The target is the Sporulation initiation factor Spo0A C-terminal domain-containing protein from Eubacteriales.

Target sequence: MSMTTILETLRPFGITRCYKGFPLTVYAIHLAVMEEDRLEEITEKIYRETADHFGCKWTAVERNLRTVVSRAWQVNPDLLCRMAGYPLTAAPTASEFIEIIASYIIRSRQTS

Starting antibody Fv, with its heavy chain (HC) and light chain (LC) each numbered sequentially: VH: QVQLQESGPGLVKPSETLSLTCTVSGFSISDHRLHWVRQAPGKGLEWLGVIQYDGSKVYNTPFTSRLTISVDTSKNQFSLKLSSVTAADTAVYYCARNLTGVLDHWGQGTLVTVSS VL: EIVLTQSPDFQSVTPKEKVTITCRASQSVETNLHWYQQKPDQSPKLLIKHASTLVSGIPSRFSGSGSGTDFTLTINSLEAEDAATYYCQQTNEWPLTFGQGTKLEIK

A model of the two together, with the target as the first chain:
Amino acid sequence: MSMTTILETLRPFGITRCYKGFPLTVYAIHLAVMEEDRLEEITEKIYRETADHFGCKWTAVERNLRTVVSRAWQVNPDLLCRMAGYPLTAAPTASEFIEIIASYIIRSRQTS
Amino acid sequence: QVQLQESGPGLVKPSETLSLTCTVSGFSISDHRLHWVRQAPGKGLEWLGVIQYDGSKVYNTPFTSRLTISVDTSKNQFSLKLSSVTAADTAVYYCARNLTGVLDHWGQGTLVTVSS
Amino acid sequence: EIVLTQSPDFQSVTPKEKVTITCRASQSVETNLHWYQQKPDQSPKLLIKHASTLVSGIPSRFSGSGSGTDFTLTINSLEAEDAATYYCQQTNEWPLTFGQGTKLEIK
Repeated sequence: MSMTTILETLRPFGITRCYKGFPLTVYAIHLAVMEEDRLEEITEKIYRETADHFGCKWTAVERNLRTVVSRAWQVNPDLLCRMAGYPLTAAPTASEFIEIIASYIIRSRQTS
Repeated sequence: QVQLQESGPGLVKPSETLSLTCTVSGFSISDHRLHWVRQAPGKGLEWLGVIQYDGSKVYNTPFTSRLTISVDTSKNQFSLKLSSVTAADTAVYYCARNLTGVLDHWGQGTLVTVSS
Repeated sequence: EIVLTQSPDFQSVTPKEKVTITCRASQSVETNLHWYQQKPDQSPKLLIKHASTLVSGIPSRFSGSGSGTDFTLTINSLEAEDAATYYCQQTNEWPLTFGQGTKLEIK
């Protein structure tokens, strides 16, 4: 259910099933969408849990997300700023990207 | 636990430079931007600016000529300098953490009085 | 620069009653409007983000609504501890700006 929403949210940034690191990215965002309080402690509540699920180190999850962020910022920075609800002066961090996407999805489900 | 603590001199003479430091802990400095906000006694909140750990920043327009915000990542410290101060700069100064565009954690604030 | 105008500036209120505070923006901020509470001698505390999203740990008697230029913070069944000054803030564009504040006191 929320996986489909995450996929469609990421598509305008060129982040699709064929993208390396796609599963890690989708799962990390999924955790935040399912439990927004995780955003208060992203490393412990998102990066480490994602890493545990995929059998890798949490620093590899964070590094993968930085690559995803760089692509998103390159491909569609205006959309990322609109989703953030906050003017971005530079590419967001990996943590900010998860916050932006998850918060956007959560807010979108609460409207009308 | 997330902590932010402002520090610096409580009294500054007119025309001199106000200098403050915000020391942070309990979160990765690379994950969040930091804002400075002030509040004159009995008055409302006034946004001063924002900085990211890589030094990128935005200042509120009236302060662009007098305000310098900086970061020292090795010390987990953010700094504010406001030059050529007057009595109008007397205020409580806060640093605050950015989460999803909003200020989710604030320091205790430090009062700076500008007086002869 | 986006000016945020709050109403009222001050309100003396009775416990257990419903309180509403408004914030009007000089131009649309979409839903990029947030509410803070500041008790005397304390730092501001985030209550509501993105117009209507209640922050974790904030009592459910607080709610927010609105979009565009008109926003409302509501306290259902006011409690004594809610005596504070409330600020709206927009993040739609630089510079970030706050409303002038609304002070609530208990009768």

Every structure and binding effect described here is a computed prediction rather than a measurement.

## Trial 1: HC R33E

HC Arg33, in CDR-H1, rests against target Tyr86 and forms a salt bridge with target Glu96. Where does R33E land in predicted binding relative to the starting design?

Result: Below it. The variant cannot be placed reliably, so its contacts are unknown. Reversing the charge probably turns attraction to target Glu96 into repulsion.

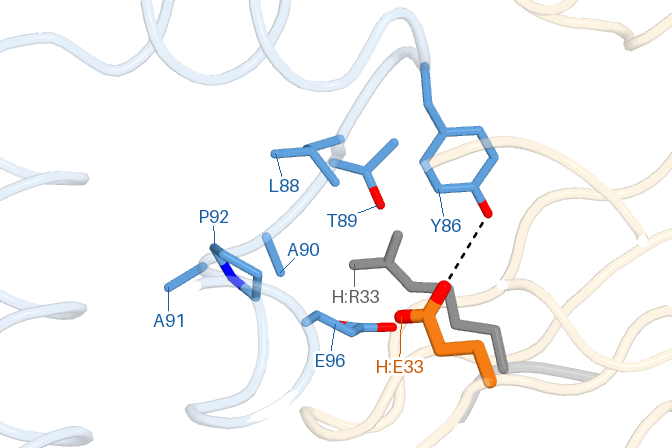
HC R33E, with the old side chain gray, the new one orange, and target residues including Tyr86 and Glu96 blue. Dashes in these pictures mark polar contacts in a single prediction; some don't hold up in repeat predictions, and the text doesn't count them.

## Trial 2: HC D31G and LC L96V

HC Asp31, in CDR-H1, touches and hydrogen-bonds to target Ser95, while LC Leu96, in CDR-L3, has no consistent target contact. What is the verdict on D31G with L96V?

Result: Predicted to be highly detrimental. No dependable binding geometry emerges. Glycine may cost the hydrogen bond and loosen the loop, but either substitution could be responsible.

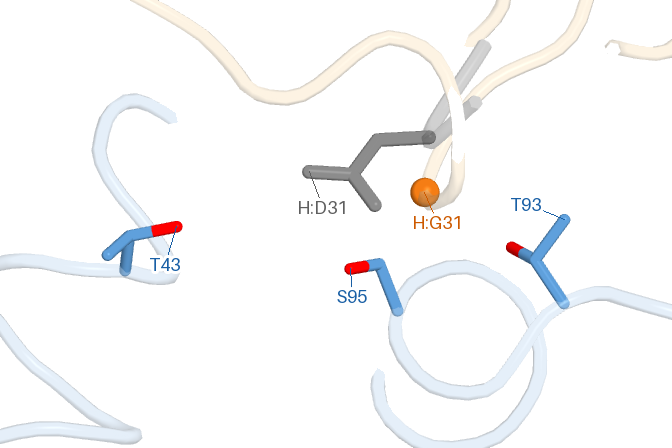
HC D31G with target Thr43, Thr93 and Ser95.

## Trial 3: HC R33N and LC E93D

HC Arg33 contacts target Tyr86 and Glu96, whereas LC Glu93, in CDR-L3, only grazes target Pro87. Is the binder weaker or stronger with R33N and E93D?

Result: Weaker, in the prediction, and its placement is uncertain. Neutral asparagine cannot keep the salt bridge, a plausible cause given trial 1, although the LC substitution may contribute.

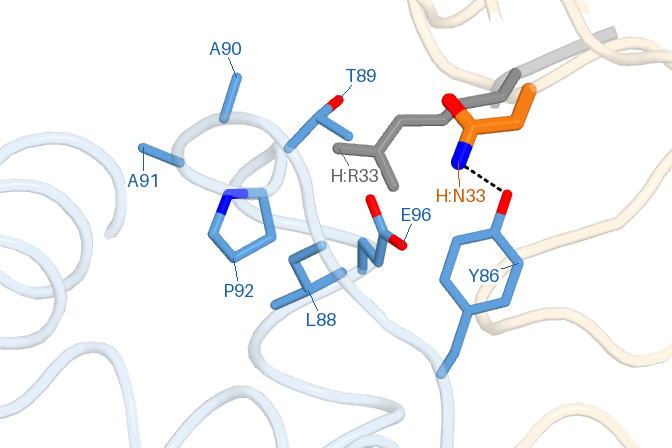
HC R33N with target Tyr86, Leu88 through Pro92, and Glu96.

## Trial 4: LC H50E

LC His50, in CDR-L2, lies against target Arg107. How does H50E compare with the starting design in predicted affinity?

Result: It falls far short. Glutamate might seem a natural partner for arginine, and there is no reliable structure to explain the loss. Perhaps the flat histidine ring offers packing that a negative charge cannot replace.

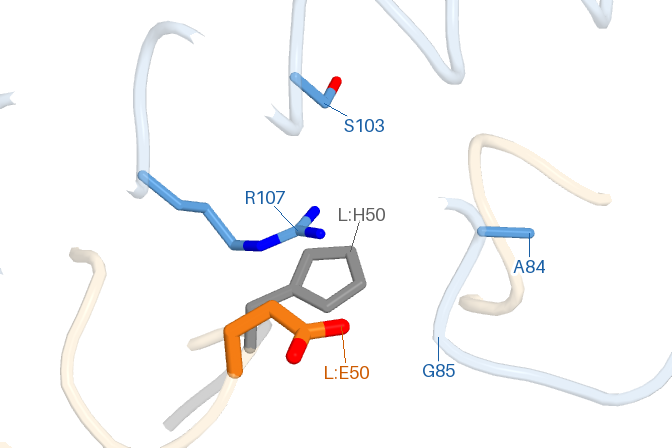
LC H50E with target Ala84, Gly85, Ser103 and Arg107.

## Trial 5: LC W94L

LC Trp94, in CDR-L3, sits against target Pro87 and Thr89. What is the binding verdict on W94L?

Result: Favorable, with much stronger predicted binding, and this becomes the best design so far. LC Leu94 keeps only the contact with target Pro87. Meanwhile, HC Arg33 gains packing against target Leu88 and hydrogen bonds to the target backbone at Leu88 and Ala90. HC Asp31 loses its hydrogen bond to target Ser95, and LC Thr91 its packing against target Tyr86. The smaller hydrophobic side chain may let the target loop settle closer to the HC.

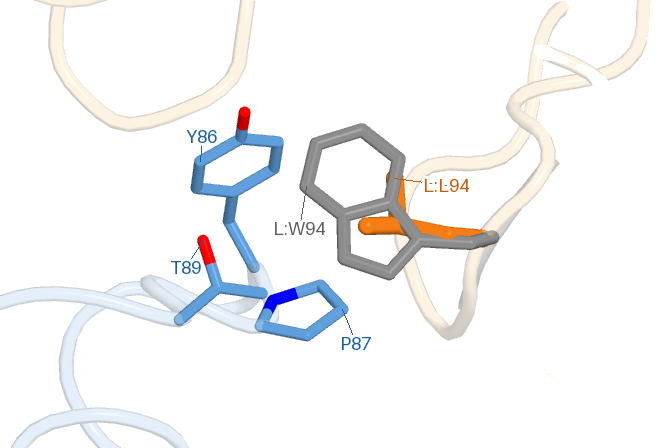
LC W94L with target Tyr86, Pro87 and Thr89.

## Trial 6: HC R97Y and LC E93I

HC Arg97, in CDR-H3, forms a salt bridge with target Glu40, and LC Glu93 brushes target Pro87. Would R97Y with E93I compromise the binder's hold?

Result: Unlikely; the predicted hold stays about the same, and the pair is not kept. HC Tyr97 finds no steady partner, and LC Ile93 remains marginal. Elsewhere, new packing against target Tyr86 and Pro92 accompanies lost contacts with target Ser95 and Leu88. The salt bridge may be dispensable, or these shifts may offset its loss.

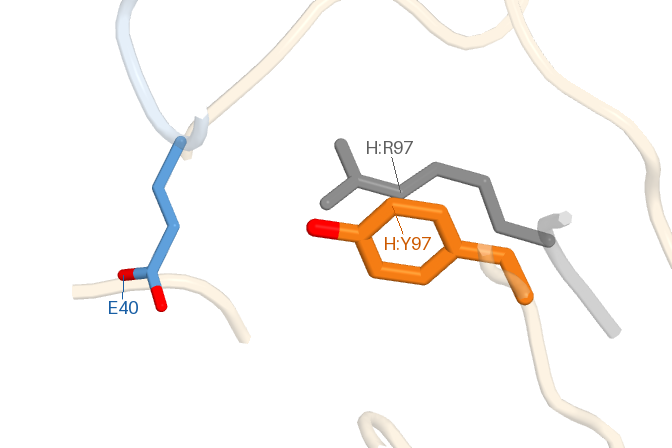
HC R97Y with target Glu40.

## Trial 7: HC T100K

HC Thr100, in CDR-H3, leans on target Glu99. Where does T100K land relative to the best design so far?

Result: Far below it in predicted binding, with no trustworthy placement on the target. Lysine could in principle pair with glutamate, but its long side chain may not fit where the compact threonine sits.

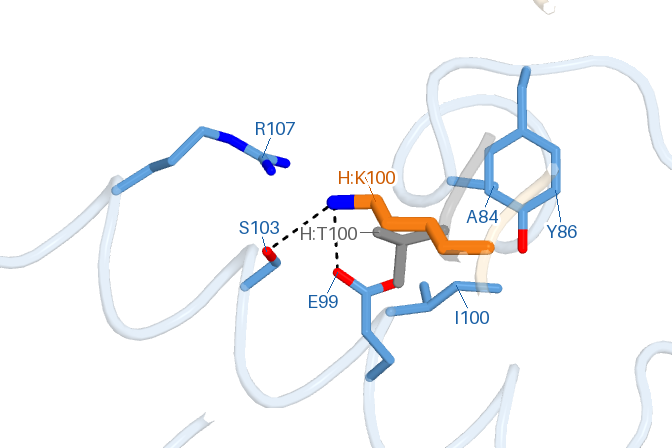
HC T100K with target residues including Tyr86, Glu99, Ser103 and Arg107.

## Trial 8: LC T91S

LC Thr91, in CDR-L3, hydrogen-bonds to the backbone of target Gly85. What is the verdict on T91S?

Result: Predicted to be detrimental. LC Ser91 loses that bond and only skims target Gly85, Tyr86 and Pro87. New hydrogen bonds form elsewhere, but HC His35 loses its packing against target Tyr86, and HC Arg97 its salt bridge. Threonine's methyl group may help hold the hydroxyl in position.

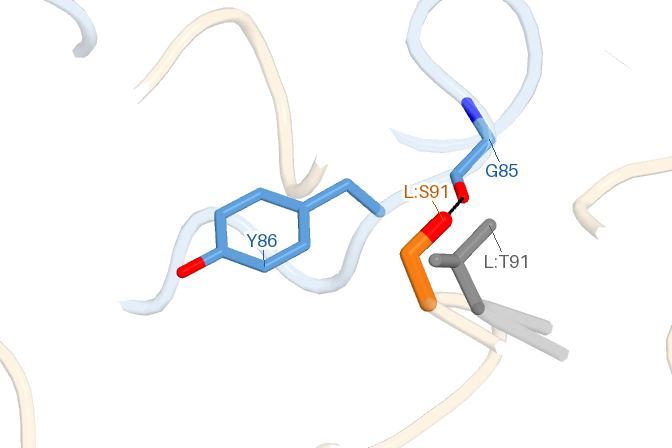
LC T91S with target Gly85 and Tyr86.

## Trial 9: HC N98L and L99F

In CDR-H3, HC Asn98 scarcely reaches target Tyr86, and HC Leu99 rests on target Glu99. Is the binder weaker or stronger with N98L and L99F?

Result: Much stronger, as modelled, and both join LC W94L in the best design so far. HC Leu98 packs against target Tyr86, while HC Phe99 spans target Leu39, Glu40 and Glu99. Among other shifts, HC Gln52 and Tyr53 gain hydrogen bonds to target Thr89 and Glu96 respectively, and HC Asp31 loses contacts. Fuller nonpolar packing probably explains the gain, though the credit belongs to the pair.

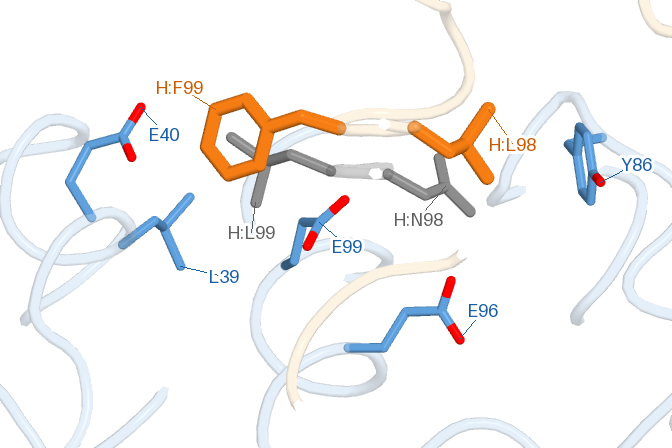
HC N98L and L99F with target Leu39, Glu40, Tyr86, Glu96 and Glu99.

## Trial 10: HC G26K and Q52Y

HC Gly26, in CDR-H1, lightly touches target Glu40, and HC Gln52, in CDR-H2, hydrogen-bonds to target Thr89. How does G26K with Q52Y compare with the best design so far in predicted affinity?

Result: It matches closely and is not kept. HC Lys26 makes no lasting contact. HC Tyr52 meets target Pro92 and hydrogen-bonds to target Glu96 and the backbone of target Thr93, but HC Tyr53 loses its hold on that same glutamate. One set of contacts seems to replace another.

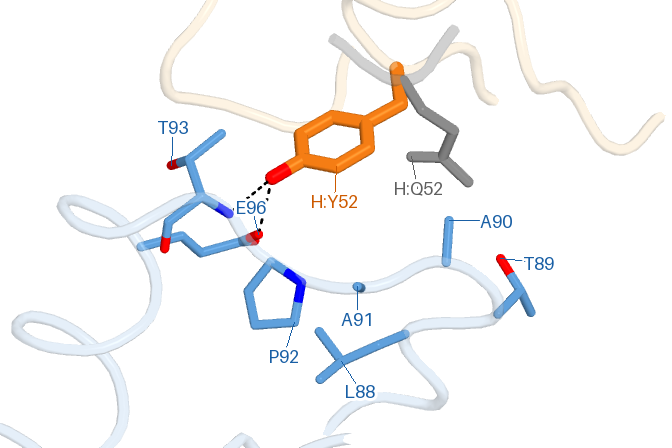
HC Q52Y with target Leu88 through Thr93, and Glu96.

## Trial 11: LC E30D and N92G

LC Glu30, in CDR-L1, grazes target Arg82, and LC Asn92, in CDR-L3, just reaches target Pro87. What is the binding verdict on E30D with N92G?

Result: Indifferent, with no real predicted change, and neither is carried forward. LC Asp30 has no steady contact, while LC Gly92 still brushes target Pro87. Both positions appear peripheral.

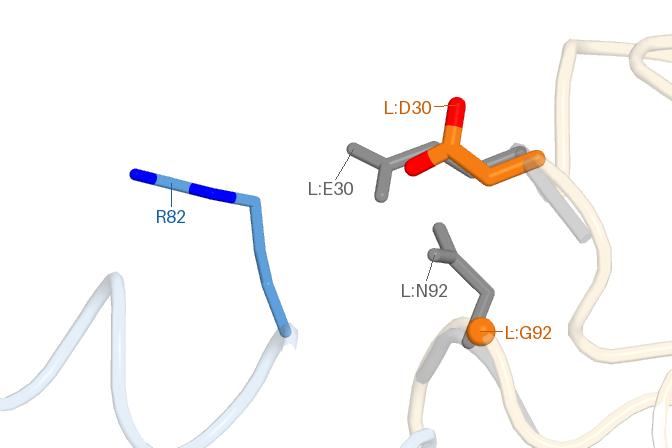
LC E30D and N92G with target Arg82.

## Trial 12: HC D31N and F99L

HC Asp31 now only skims target Ser95, while HC Phe99 covers target Leu39, Glu40 and Glu99. Would D31N with F99L compromise the binder's hold?

Result: Yes, the predicted hold weakens. HC Asn31 lightly touches target Thr93 and Ser95, and HC Leu99 retains only target Glu99. Losing the aromatic ring's reach is the likelier cause, though it is not tested alone.

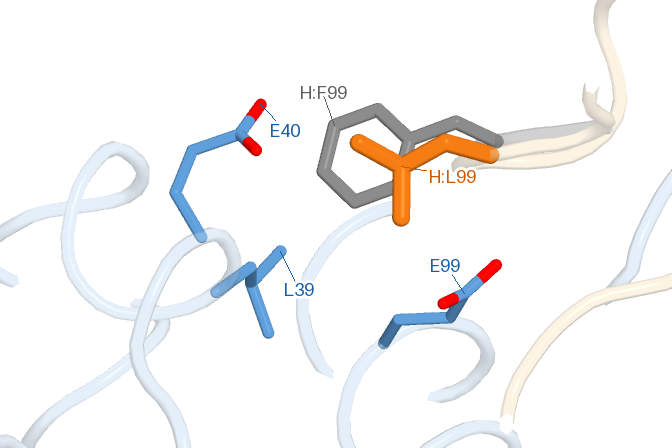
HC F99L with target Leu39, Glu40 and Glu99.

## Trial 13: HC R33V and LC H50Q

HC Arg33 now packs against target Tyr86, Leu88 and Glu96, keeping its salt bridge and its hydrogen bonds to the target backbone. LC His50 touches and hydrogen-bonds to target Arg107. Where does R33V with H50Q land relative to the best design so far?

Result: Far below it in predicted binding. HC Val33 hardly reaches target Glu96, and LC Gln50 stays against target Arg107 without the hydrogen bond. Dismantling the HC Arg33 network probably matters most, but both substitutions remove interactions.

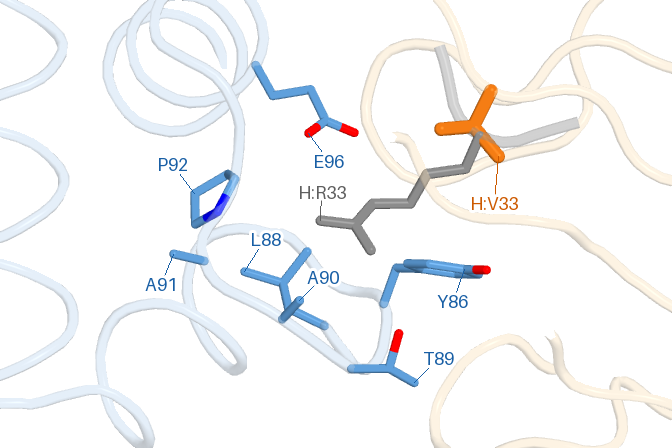
HC R33V with target residues including Tyr86, Leu88, Ala90 and Glu96.

## Trial 14: LC T53S

LC Thr53, in CDR-L2, makes only glancing contact with target Arg107 and Gln110. What is the verdict on T53S?

Result: Predicted to be neutral, so threonine stays. LC Ser53 hydrogen-bonds to target Gln110, and LC Lys49 gains a salt bridge with target Glu36. These polar contacts may add little because water competes for the same groups.

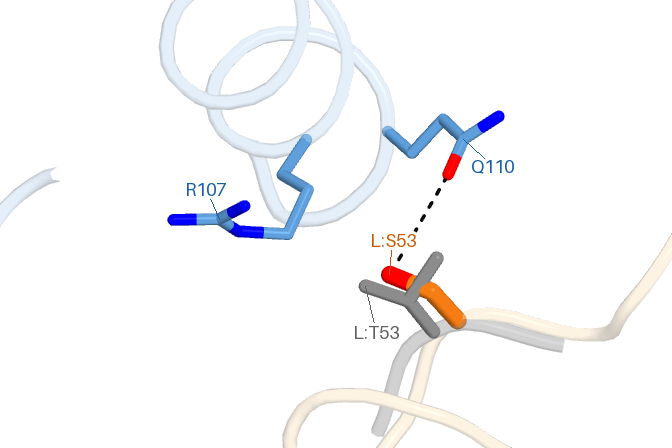
LC T53S with target Arg107 and Gln110.

## Trial 15: LC N32W

LC Asn32, in CDR-L1, sits against target Gly85. Is the binder weaker or stronger with N32W?

Result: Weaker, as computed. LC Trp32 reaches both target Gly85 and Arg107, but HC Thr100 loses its packing against target Ser103. The bulky ring may gain its extra contact by disturbing the neighboring fit.

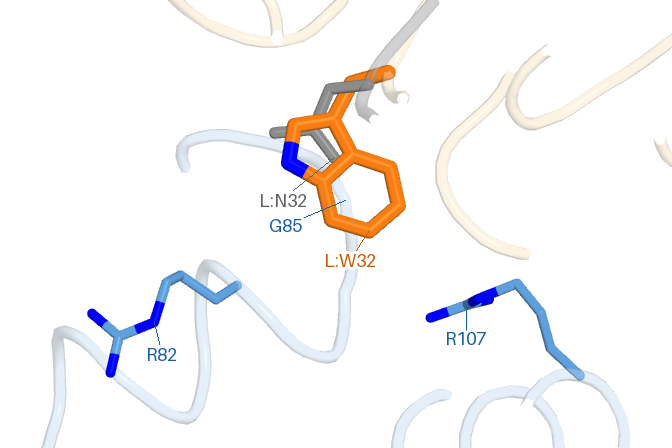
LC N32W with target Arg82, Gly85 and Arg107.

## Trial 16: HC D31S and H35Y

In CDR-H1, HC Asp31 brushes target Ser95, while HC His35 packs against and hydrogen-bonds to target Tyr86. How does D31S with H35Y compare with the best design so far in predicted affinity?

Result: It falls far short. HC Ser31 remains marginal, and HC Tyr35 has no stable target contact. HC Arg33 also loses its contacts with target Tyr86 and Leu88, while contacts with target Thr89 and Gln110 appear elsewhere. Tyrosine is probably too large here, although its effect is not isolated.

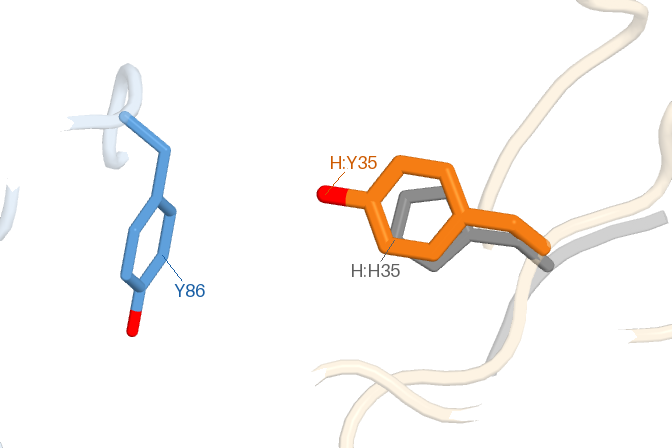
HC H35Y with target Tyr86.

## Trial 17: HC R33D and Y53H

HC Arg33 engages target Tyr86, Leu88, Ala90 and Glu96. HC Tyr53, in CDR-H2, rests on target Thr93 and Glu96 and hydrogen-bonds to the latter. What is the binding verdict on R33D with Y53H?

Result: Unfavorable, with much weaker predicted binding and no reliable bound structure. Aspartate is short and probably repels target Glu96, while histidine may further weaken contact with that residue.

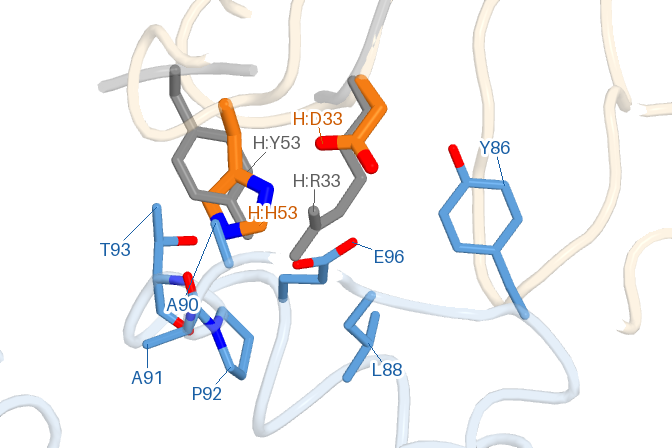
HC R33D and Y53H, laid onto the earlier design's pose, with target residues including Tyr86, Leu88, Thr93 and Glu96.

## What this target wants

The overall best design carries LC W94L, HC N98L and HC L99F. It is predicted to bind far better than the starting design, with a confidently modelled interface.

Final sequence: VH: QVQLQESGPGLVKPSETLSLTCTVSGFSISDHRLHWVRQAPGKGLEWLGVIQYDGSKVYNTPFTSRLTISVDTSKNQFSLKLSSVTAADTAVYYCARLFTGVLDHWGQGTLVTVSS VL: EIVLTQSPDFQSVTPKEKVTITCRASQSVETNLHWYQQKPDQSPKLLIKHASTLVSGIPSRFSGSGSGTDFTLTINSLEAEDAATYYCQQTNELPLTFGQGTKLEIK

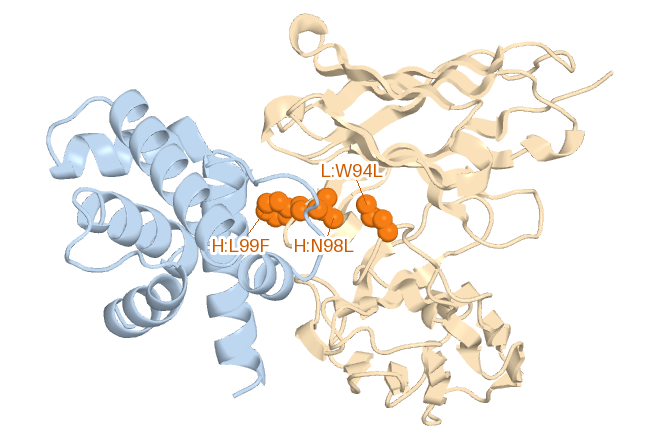
The whole final complex, with the target pale blue, the binder pale orange and the substituted side chains as orange spheres.

The predictions favor a binder that grips the target loop from Gly85 to Ala90 together with the nearby helices. HC position 33 is best served by arginine, whose length and charge let it reach both the loop backbone and target Glu96. Target Tyr86 is surrounded by HC Arg33, His35 and Leu98 and by LC Thr91 and Leu96. Nonpolar side chains are favored when sized to their site: leucine over tryptophan at LC 94, and leucine with phenylalanine at HC 98 and 99. Compact threonine suits HC 100 and LC 91, and histidine suits LC 50, beside target Arg107.

The predictions disfavor replacing HC Arg33, trimming LC Thr91 to serine, placing glutamate at LC 50 or lysine at HC 100, and adding bulk at LC 32 or, probably, HC 35. Neither a nearby opposite charge nor an extra hydrogen bond is enough to expect tighter binding.